User: The target is a winged helix-turn-helix domain-containing protein from an unclassified Thermosynechococcus.

Target sequence: MTQNNLKKSRGNLGRLPRGKGTPNREYYRPILRVLARRGGSGRTADVLEEVYEEVQEILTEADLQPVPSGNEPCWRDTARWARDDMVKNGLLKSGSPYGTWEISEKGYQYLQDHDQDQDRV

Starting minibinder: SFEAIFALKRKVIKILGVDYDDYVNVDENYTNPSELEKEALAAVENEDLDKIEAIAKEVASGKGITEEEARRVIHILLKFFFEKGMAYLELQQ

The two are predicted to dock like this:
């Protein structure tokens, strides 16, 4: 699915399929960019607010639906659990204070490697 | 049922007193699970909702549970609820 199709679908039909949400890994670079901009760390709610600004153009209708158990959007829950993946693979530090996300040295390197392309494809 | 699972999620978060946004600092590299962690893993695998609730109450009591063990158990429970939310949404396609 191309990003252009998602954007066009969001703007016009109101009855977009409940299809797939944005995969966890699509949040990696947005999370790393936000954390890097913030000096290496940030509170969960603040980070997620800025991540939204980074990804809103690619979110699908499914991403915008509330999670079944609550009122938060699915993208927000998915992005939070993407952080879990990133700690496991070393892109974010383990052992951070509660509610605080911290970029690791590997995370800075990952961002440098992928931002050499200078796009969001 | 998914309705029961999602109602339990809200109850568990209230029992534990965690801010879901602040939860995420779990060390995923720990490889020696405690007995309570093993019970939590079994309970989520079996979808034993009563046992999941009992485990949440035991964690909230703090008796004989280290802070790190409590975090790992909470992570197990919250991941179960996330995965069920995703499964439910896939069925809505």
């Amino acid at each position: 699915m191309t990003q252009n199709n998602l954007k066009k679908s969001r703007g016009n039909l109101g009855r977009l399929p409940r299809g797939k949400g944005t995969p966890n890994r699509e949040y990696y670079r947005p999370i790393l960019r936000v954390l890097a901009r913030r000096g290496g760390s940030g509170r969960t709610a603040d980070v997620l607010e800025e991540v939204y600004e980074e990804v809103q153009e690619i979110l699908t209708e499914a991403d915008l639906q509330p999670v079944p158990s609550g009122n938060e959007p699915c993208w927000r829950d998915t992005a939070r659990w993407a952080r879990d993946d990133m700690v496991k693979n070393g892109l974010l530090k383990s052992g951070s204070p509660y509610g605080t996300w911290e970029i690791s040295e590997k995370g800075y390197q990952y961002l440098q490697d992928h931002d050499q392309d200078q796009d969001r494809v | 049922s998914f309705e029961a699972i999602f109602a339990l999620k809200r109850k568990v978060i209230k029992i534990l007193g965690v801010d879901y946004d602040d939860y995420v600092n779990v060390d995923e590299n720990y490889t020696n699970p405690s007995e309570l962690e093993k019970e939590a893993l079994a309970a989520v695998e079996n979808e034993d909702l009563d046992k999941i609730e009992a485990i949440a109450k035991e964690v909230a009591s703090g008796k004989g549970i280290t802070e790190e063990e409590a975090r790992r158990v909470i992570h197990i429970l919250l991941k179960f609820f996330f995965e069920k939310g995703m499964a439910y949404l896939e069925l809505q396609q």

How does this design sit?

Expert: All structures and outcomes here are predictions, with no measured affinities behind them. The binder's helix 4 lies against target Trp81 and Asp84, reaching Pro68, while helix 1 meets target Pro68 and Ser69. A binder loop spanning Tyr20 to Glu28 faces target Arg76, Arg80 and Arg83.

User: What does a step with F6Y and M86Q do?

Expert: It is far inferior by the score, with no reliable pose. Binder Phe6, in helix 1, rests on target Pro68 and Ser69, while Met86, in helix 4, only grazes target Thr78. Both substitutions add polarity, but their effects cannot be separated.

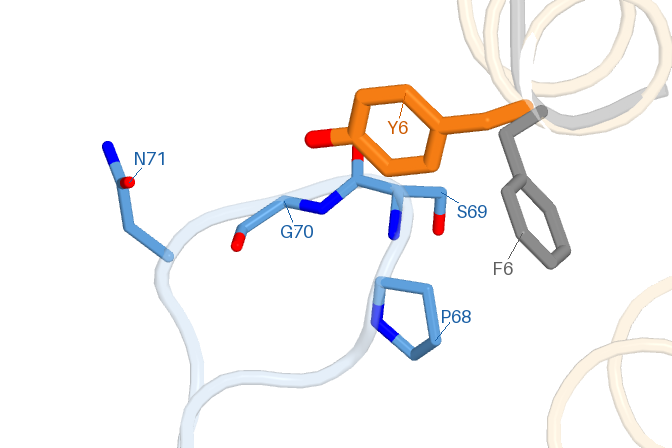
F6Y overlaid on the earlier pose near target Pro68 and Ser69, with the old side chain gray, the new orange and target residues blue. Here and below, any dashes link polar atoms that lie close in one sampled model; some don't hold up in repeat predictions, and the text doesn't count them.

User: And K9R, in helix 1?

Expert: It is predicted to bind worse. Arginine keeps lysine's hydrogen bond to target Ser69 and adds one to its backbone. However, binder Asp21 loses its backbone bond to target Thr44, so the larger group may shift the fit.

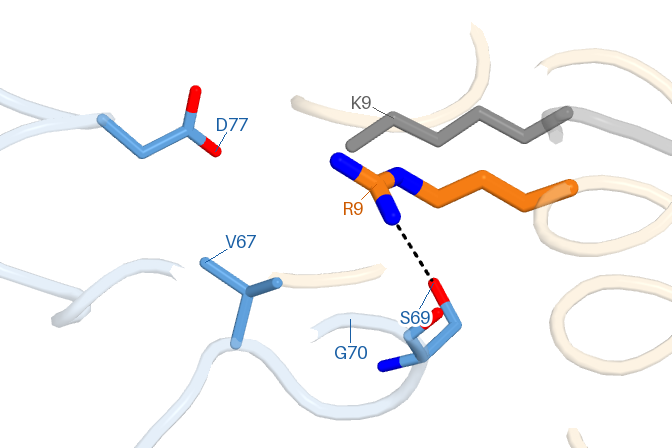
K9R near target Ser69 and Gly70.

User: What about F6Y with D21N?

Expert: The pair is computed to be strongly unfavorable, leaving the pose uncertain. Binder Asp21 forms salt bridges with target Arg76 and Arg80, which neutral asparagine cannot make, though F6Y could also be responsible.

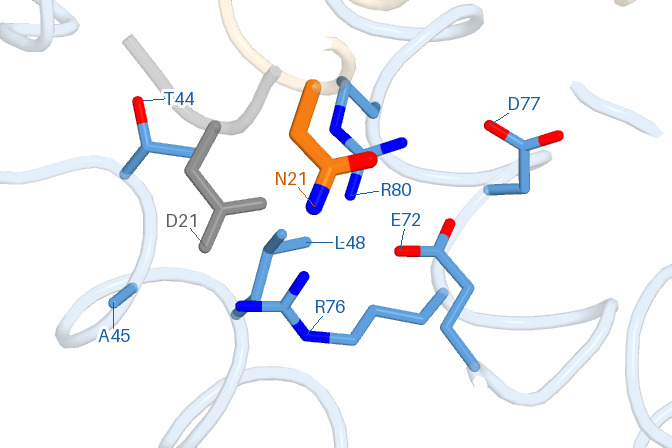
D21N overlaid on the earlier pose near target Thr44, Arg76 and Arg80.

User: How do K9T and Y20G fare?

Expert: This variant is predicted to bind much worse and has no dependable pose. Glycine removes the loop ring that hydrogen-bonds to target Asp77 and Trp81, and threonine may be too short to reach target Ser69. Either could matter.

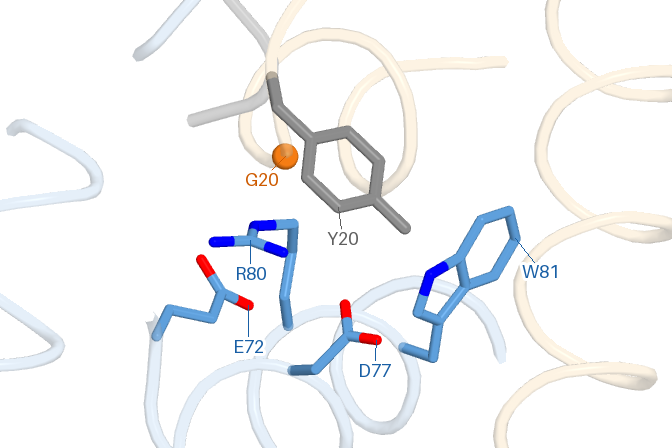
Y20G overlaid on the earlier pose near target Asp77, Arg80 and Trp81.

User: And D27Q with E28M, in the loop?

Expert: By the score they are far inferior, without a trustworthy pose. Binder Asp27 skims target Ser94, and Glu28 lies against target Lys88, close to Asp84. Two negative charges disappear, but these contacts leave the size of the drop unexplained.

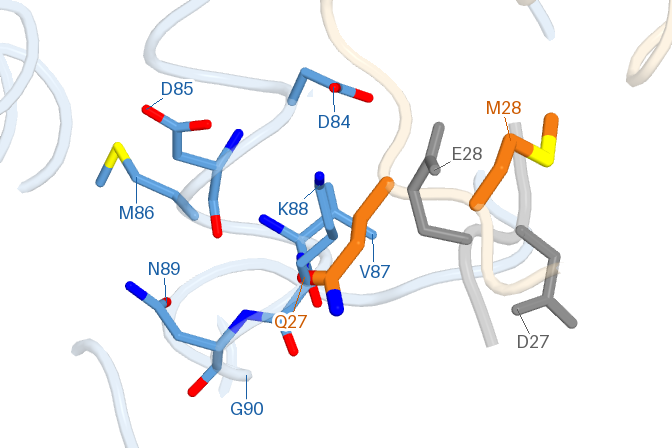
D27Q and E28M overlaid on the earlier pose near target Asp84 and Lys88.

User: What does Y88V do in helix 4?

Expert: It is computed to be highly unfavorable, and no clear pose emerges. Binder Tyr88 packs against target Pro68. Aromatic rings stack well on proline, and valine probably covers too little of it.

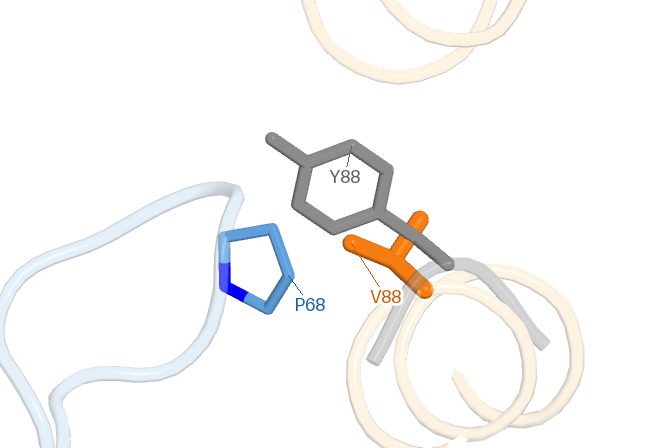
Y88V overlaid on the earlier pose beside target Pro68.

User: And Y88H?

Expert: Histidine is also predicted to bind much worse, with the pose again in doubt. A smaller, more polar ring apparently cannot replace tyrosine against target Pro68.

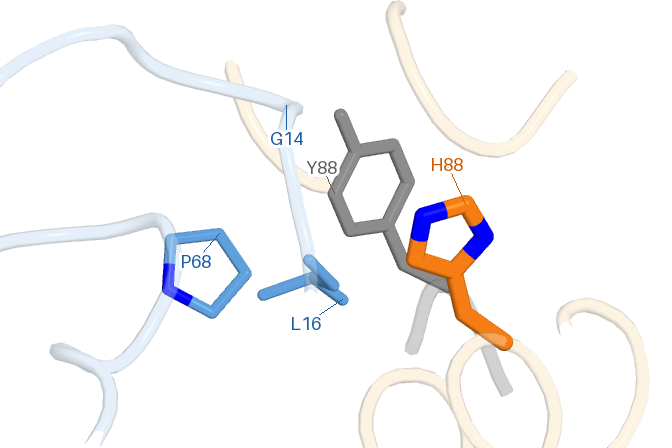
Y88H near target Leu16 and Pro68.

User: What about V24F with F82H?

Expert: The pair is superior by the score and becomes the running best. In the loop, Phe24 keeps valine's contacts with target Arg80 and Arg83 and also reaches Trp81. In helix 4, His82 stays against target Trp81 and hydrogen-bonds to Asp77, which phenylalanine could only touch. Either gain may offset binder Tyr20 losing both its hydrogen bonds.

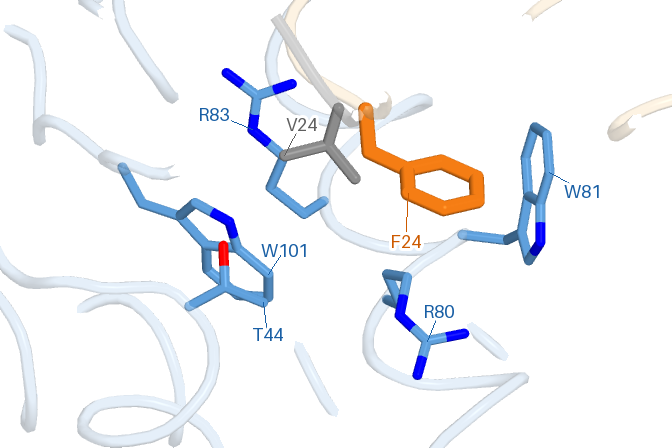
V24F near target Arg80, Trp81 and Arg83.

User: Next, H82N and Q92D?

Expert: Together they are computed to be very unfavorable. Binder Asn82 hydrogen-bonds to target Trp81 instead of Asp77, while Asp92, at the end of helix 4, brushes target Leu16 where glutamine had no stable contact. Losing the Asp77 bond is a plausible but unisolated cause.

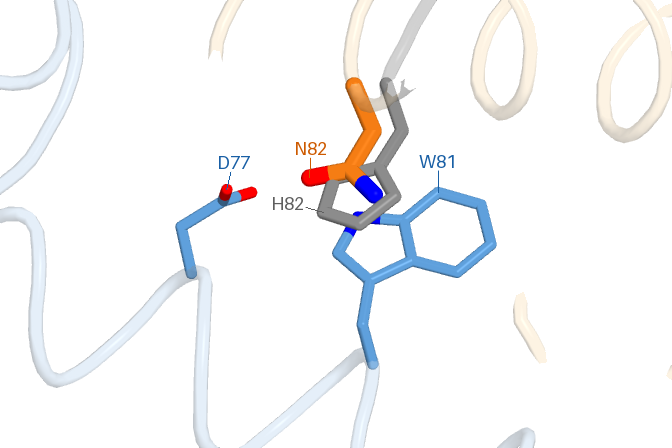
H82N beside target Asp77 and Trp81.

User: How does K9L do?

Expert: It is far inferior by the score and yields no convincing pose. Leucine cannot make lysine's hydrogen bond to target Ser69, suggesting that this position needs a polar tip.

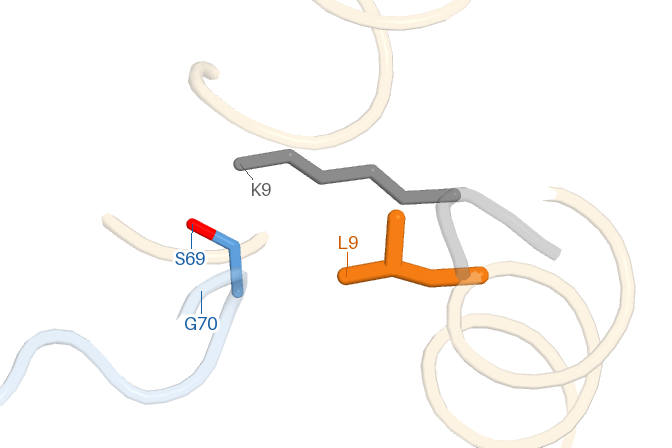
K9L near target Ser69 and Gly70.

User: And D21E?

Expert: Predicted binding is worse. Binder Glu21 keeps the salt bridge to target Arg76 but loses Arg80 and Thr44. The charge is unchanged, so the extra length probably spoils the fit.

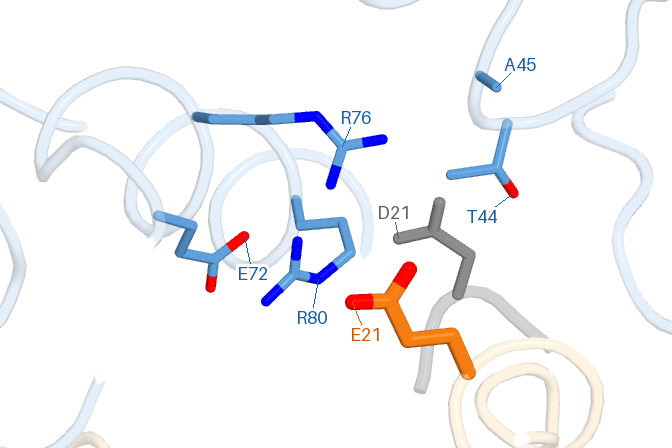
D21E near target Thr44, Arg76 and Arg80.

User: What about E28G?

Expert: It is about level by the score, so the running best stands. Glycine gives up the salt bridge that binder Glu28 now makes with target Lys88, but also removes a negative charge near target Asp84. The two effects may cancel.

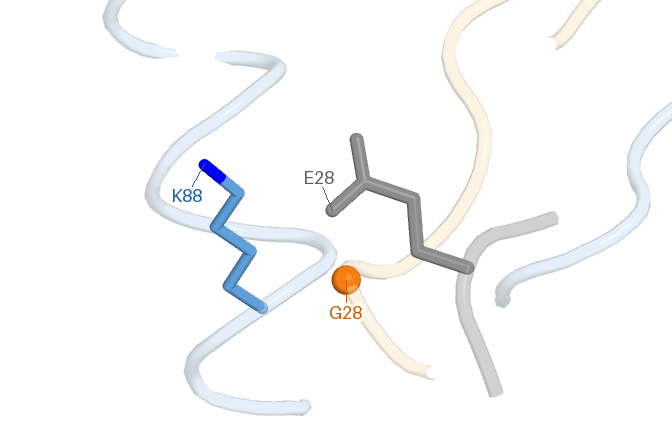
E28G beside target Lys88.

User: And D21E with N25S?

Expert: This step is computed to be unfavorable. Binder Glu21 reaches both target arginines this time but again loses Thr44. In the same loop, Ser25 drops asparagine's hydrogen bonds to the target backbone at Ser96, Pro97 and Thr100. Since D21E is inferior alone, serine's share is unclear.

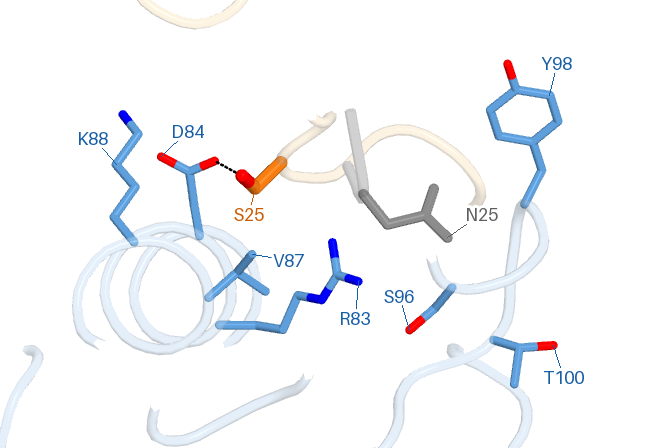
N25S near target Arg83, Ser96, Tyr98 and Thr100.

User: What does G85D do in helix 4?

Expert: It is predicted to bind better and joins the running best. Glycine hardly reaches target Pro68, whereas binder Asp85 packs against target Val67, Pro68 and Ser69 and hydrogen-bonds to the serine's side chain and backbone. It seems to fill a gap with a well-placed acceptor.

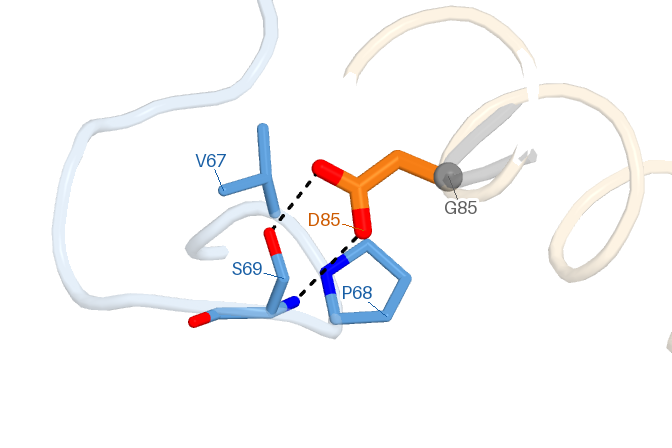
G85D beside target Val67, Pro68 and Ser69.

User: And Y20E with E28Y?

Expert: The combination is computed to be favorable, and both carry forward. Binder Glu20 turns tyrosine's packing on target Arg80 into a salt bridge, although it sits near target Glu72. Binder Tyr28 gives up the salt bridge to target Lys88 but replaces repulsion from Asp84 with a hydrogen bond, and lies against Val87 and Lys88. Neither can be credited alone.

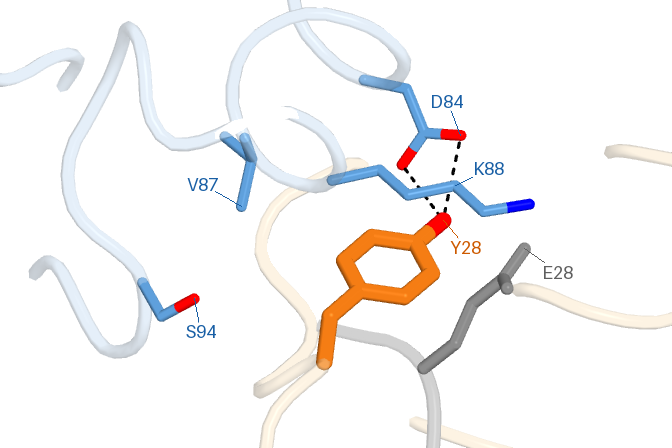
E28Y near target Asp84, Val87 and Lys88, with the old binder overlaid on the new pose.

User: How does F24R fare?

Expert: It is inferior by the score. Binder Arg24 retains phenylalanine's contacts and adds a salt bridge to target Asp77, but brings positive charge close to target Arg80. That repulsion, or the lost ring, may outweigh the gain.

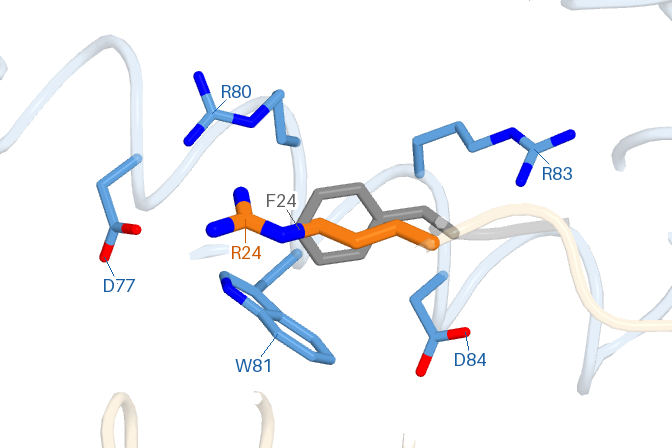
F24R near target Asp77, Arg80 and Trp81.

User: And D21Q with D85A?

Expert: They are predicted to bind much worse. Binder Gln21 loses both salt bridges and target Thr44, hydrogen-bonding to target Glu72 instead. Binder Ala85 touches only target Pro68, and the bonds from Asp85 and binder Arg10 to target Ser69 vanish. Both losses probably contribute.

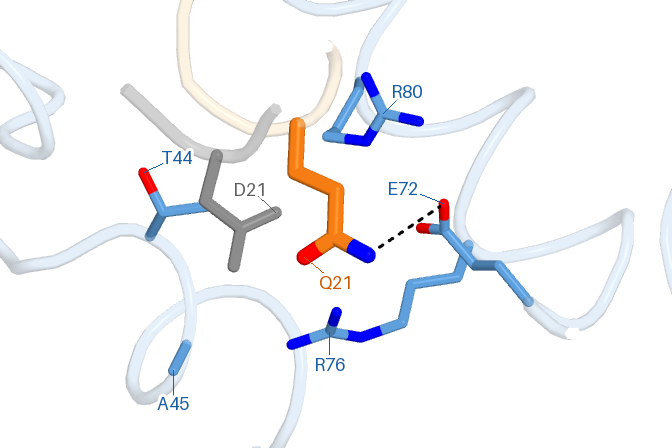
D21Q near target Glu72, Arg76 and Arg80.

User: Which design is best overall?

Expert: The one carrying Y20E, V24F, E28Y, F82H and G85D is far superior to the start by the score, with a confidently predicted interface.

Final sequence: SFEAIFALKRKVIKILGVDEDDYFNVDYNYTNPSELEKEALAAVENEDLDKIEAIAKEVASGKGITEEEARRVIHILLKFFHEKDMAYLELQQ

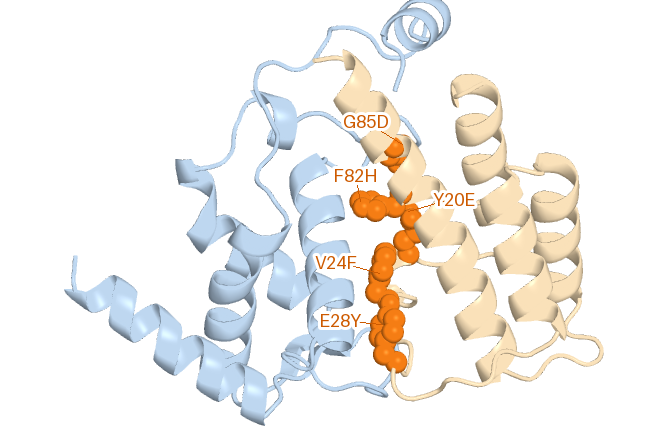
The final complex, with the target pale blue, the binder pale orange and the changed side chains as orange spheres.

User: What does this target want from a binder?

Expert: At target Pro68 and Ser69, the predictions favor packing from binder Phe6 and Tyr88, with hydrogen bonds from Lys9 and Asp85. At target Arg76 and Arg80 they favor acids, especially the short Asp21, joined by Glu20. Target Trp81 is covered by binder Phe24, His75, Leu78 and His82, the last also bonding to target Asp77. Binder His75 and Tyr28 supply hydrogen bonds to target Asp84, and Asn25 holds the target backbone at Ser96. Support for Phe6, Glu20, Asn25, Tyr28 and His82 comes only from paired substitutions, and His75 and Leu78 are never varied.

The predictions argue against smaller residues at binder position 88, leucine or arginine at 9, a longer acid at 21, and arginine at 24. Added contacts alone are a poor guide, since both arginine substitutions gain one and are still computed to be unfavorable.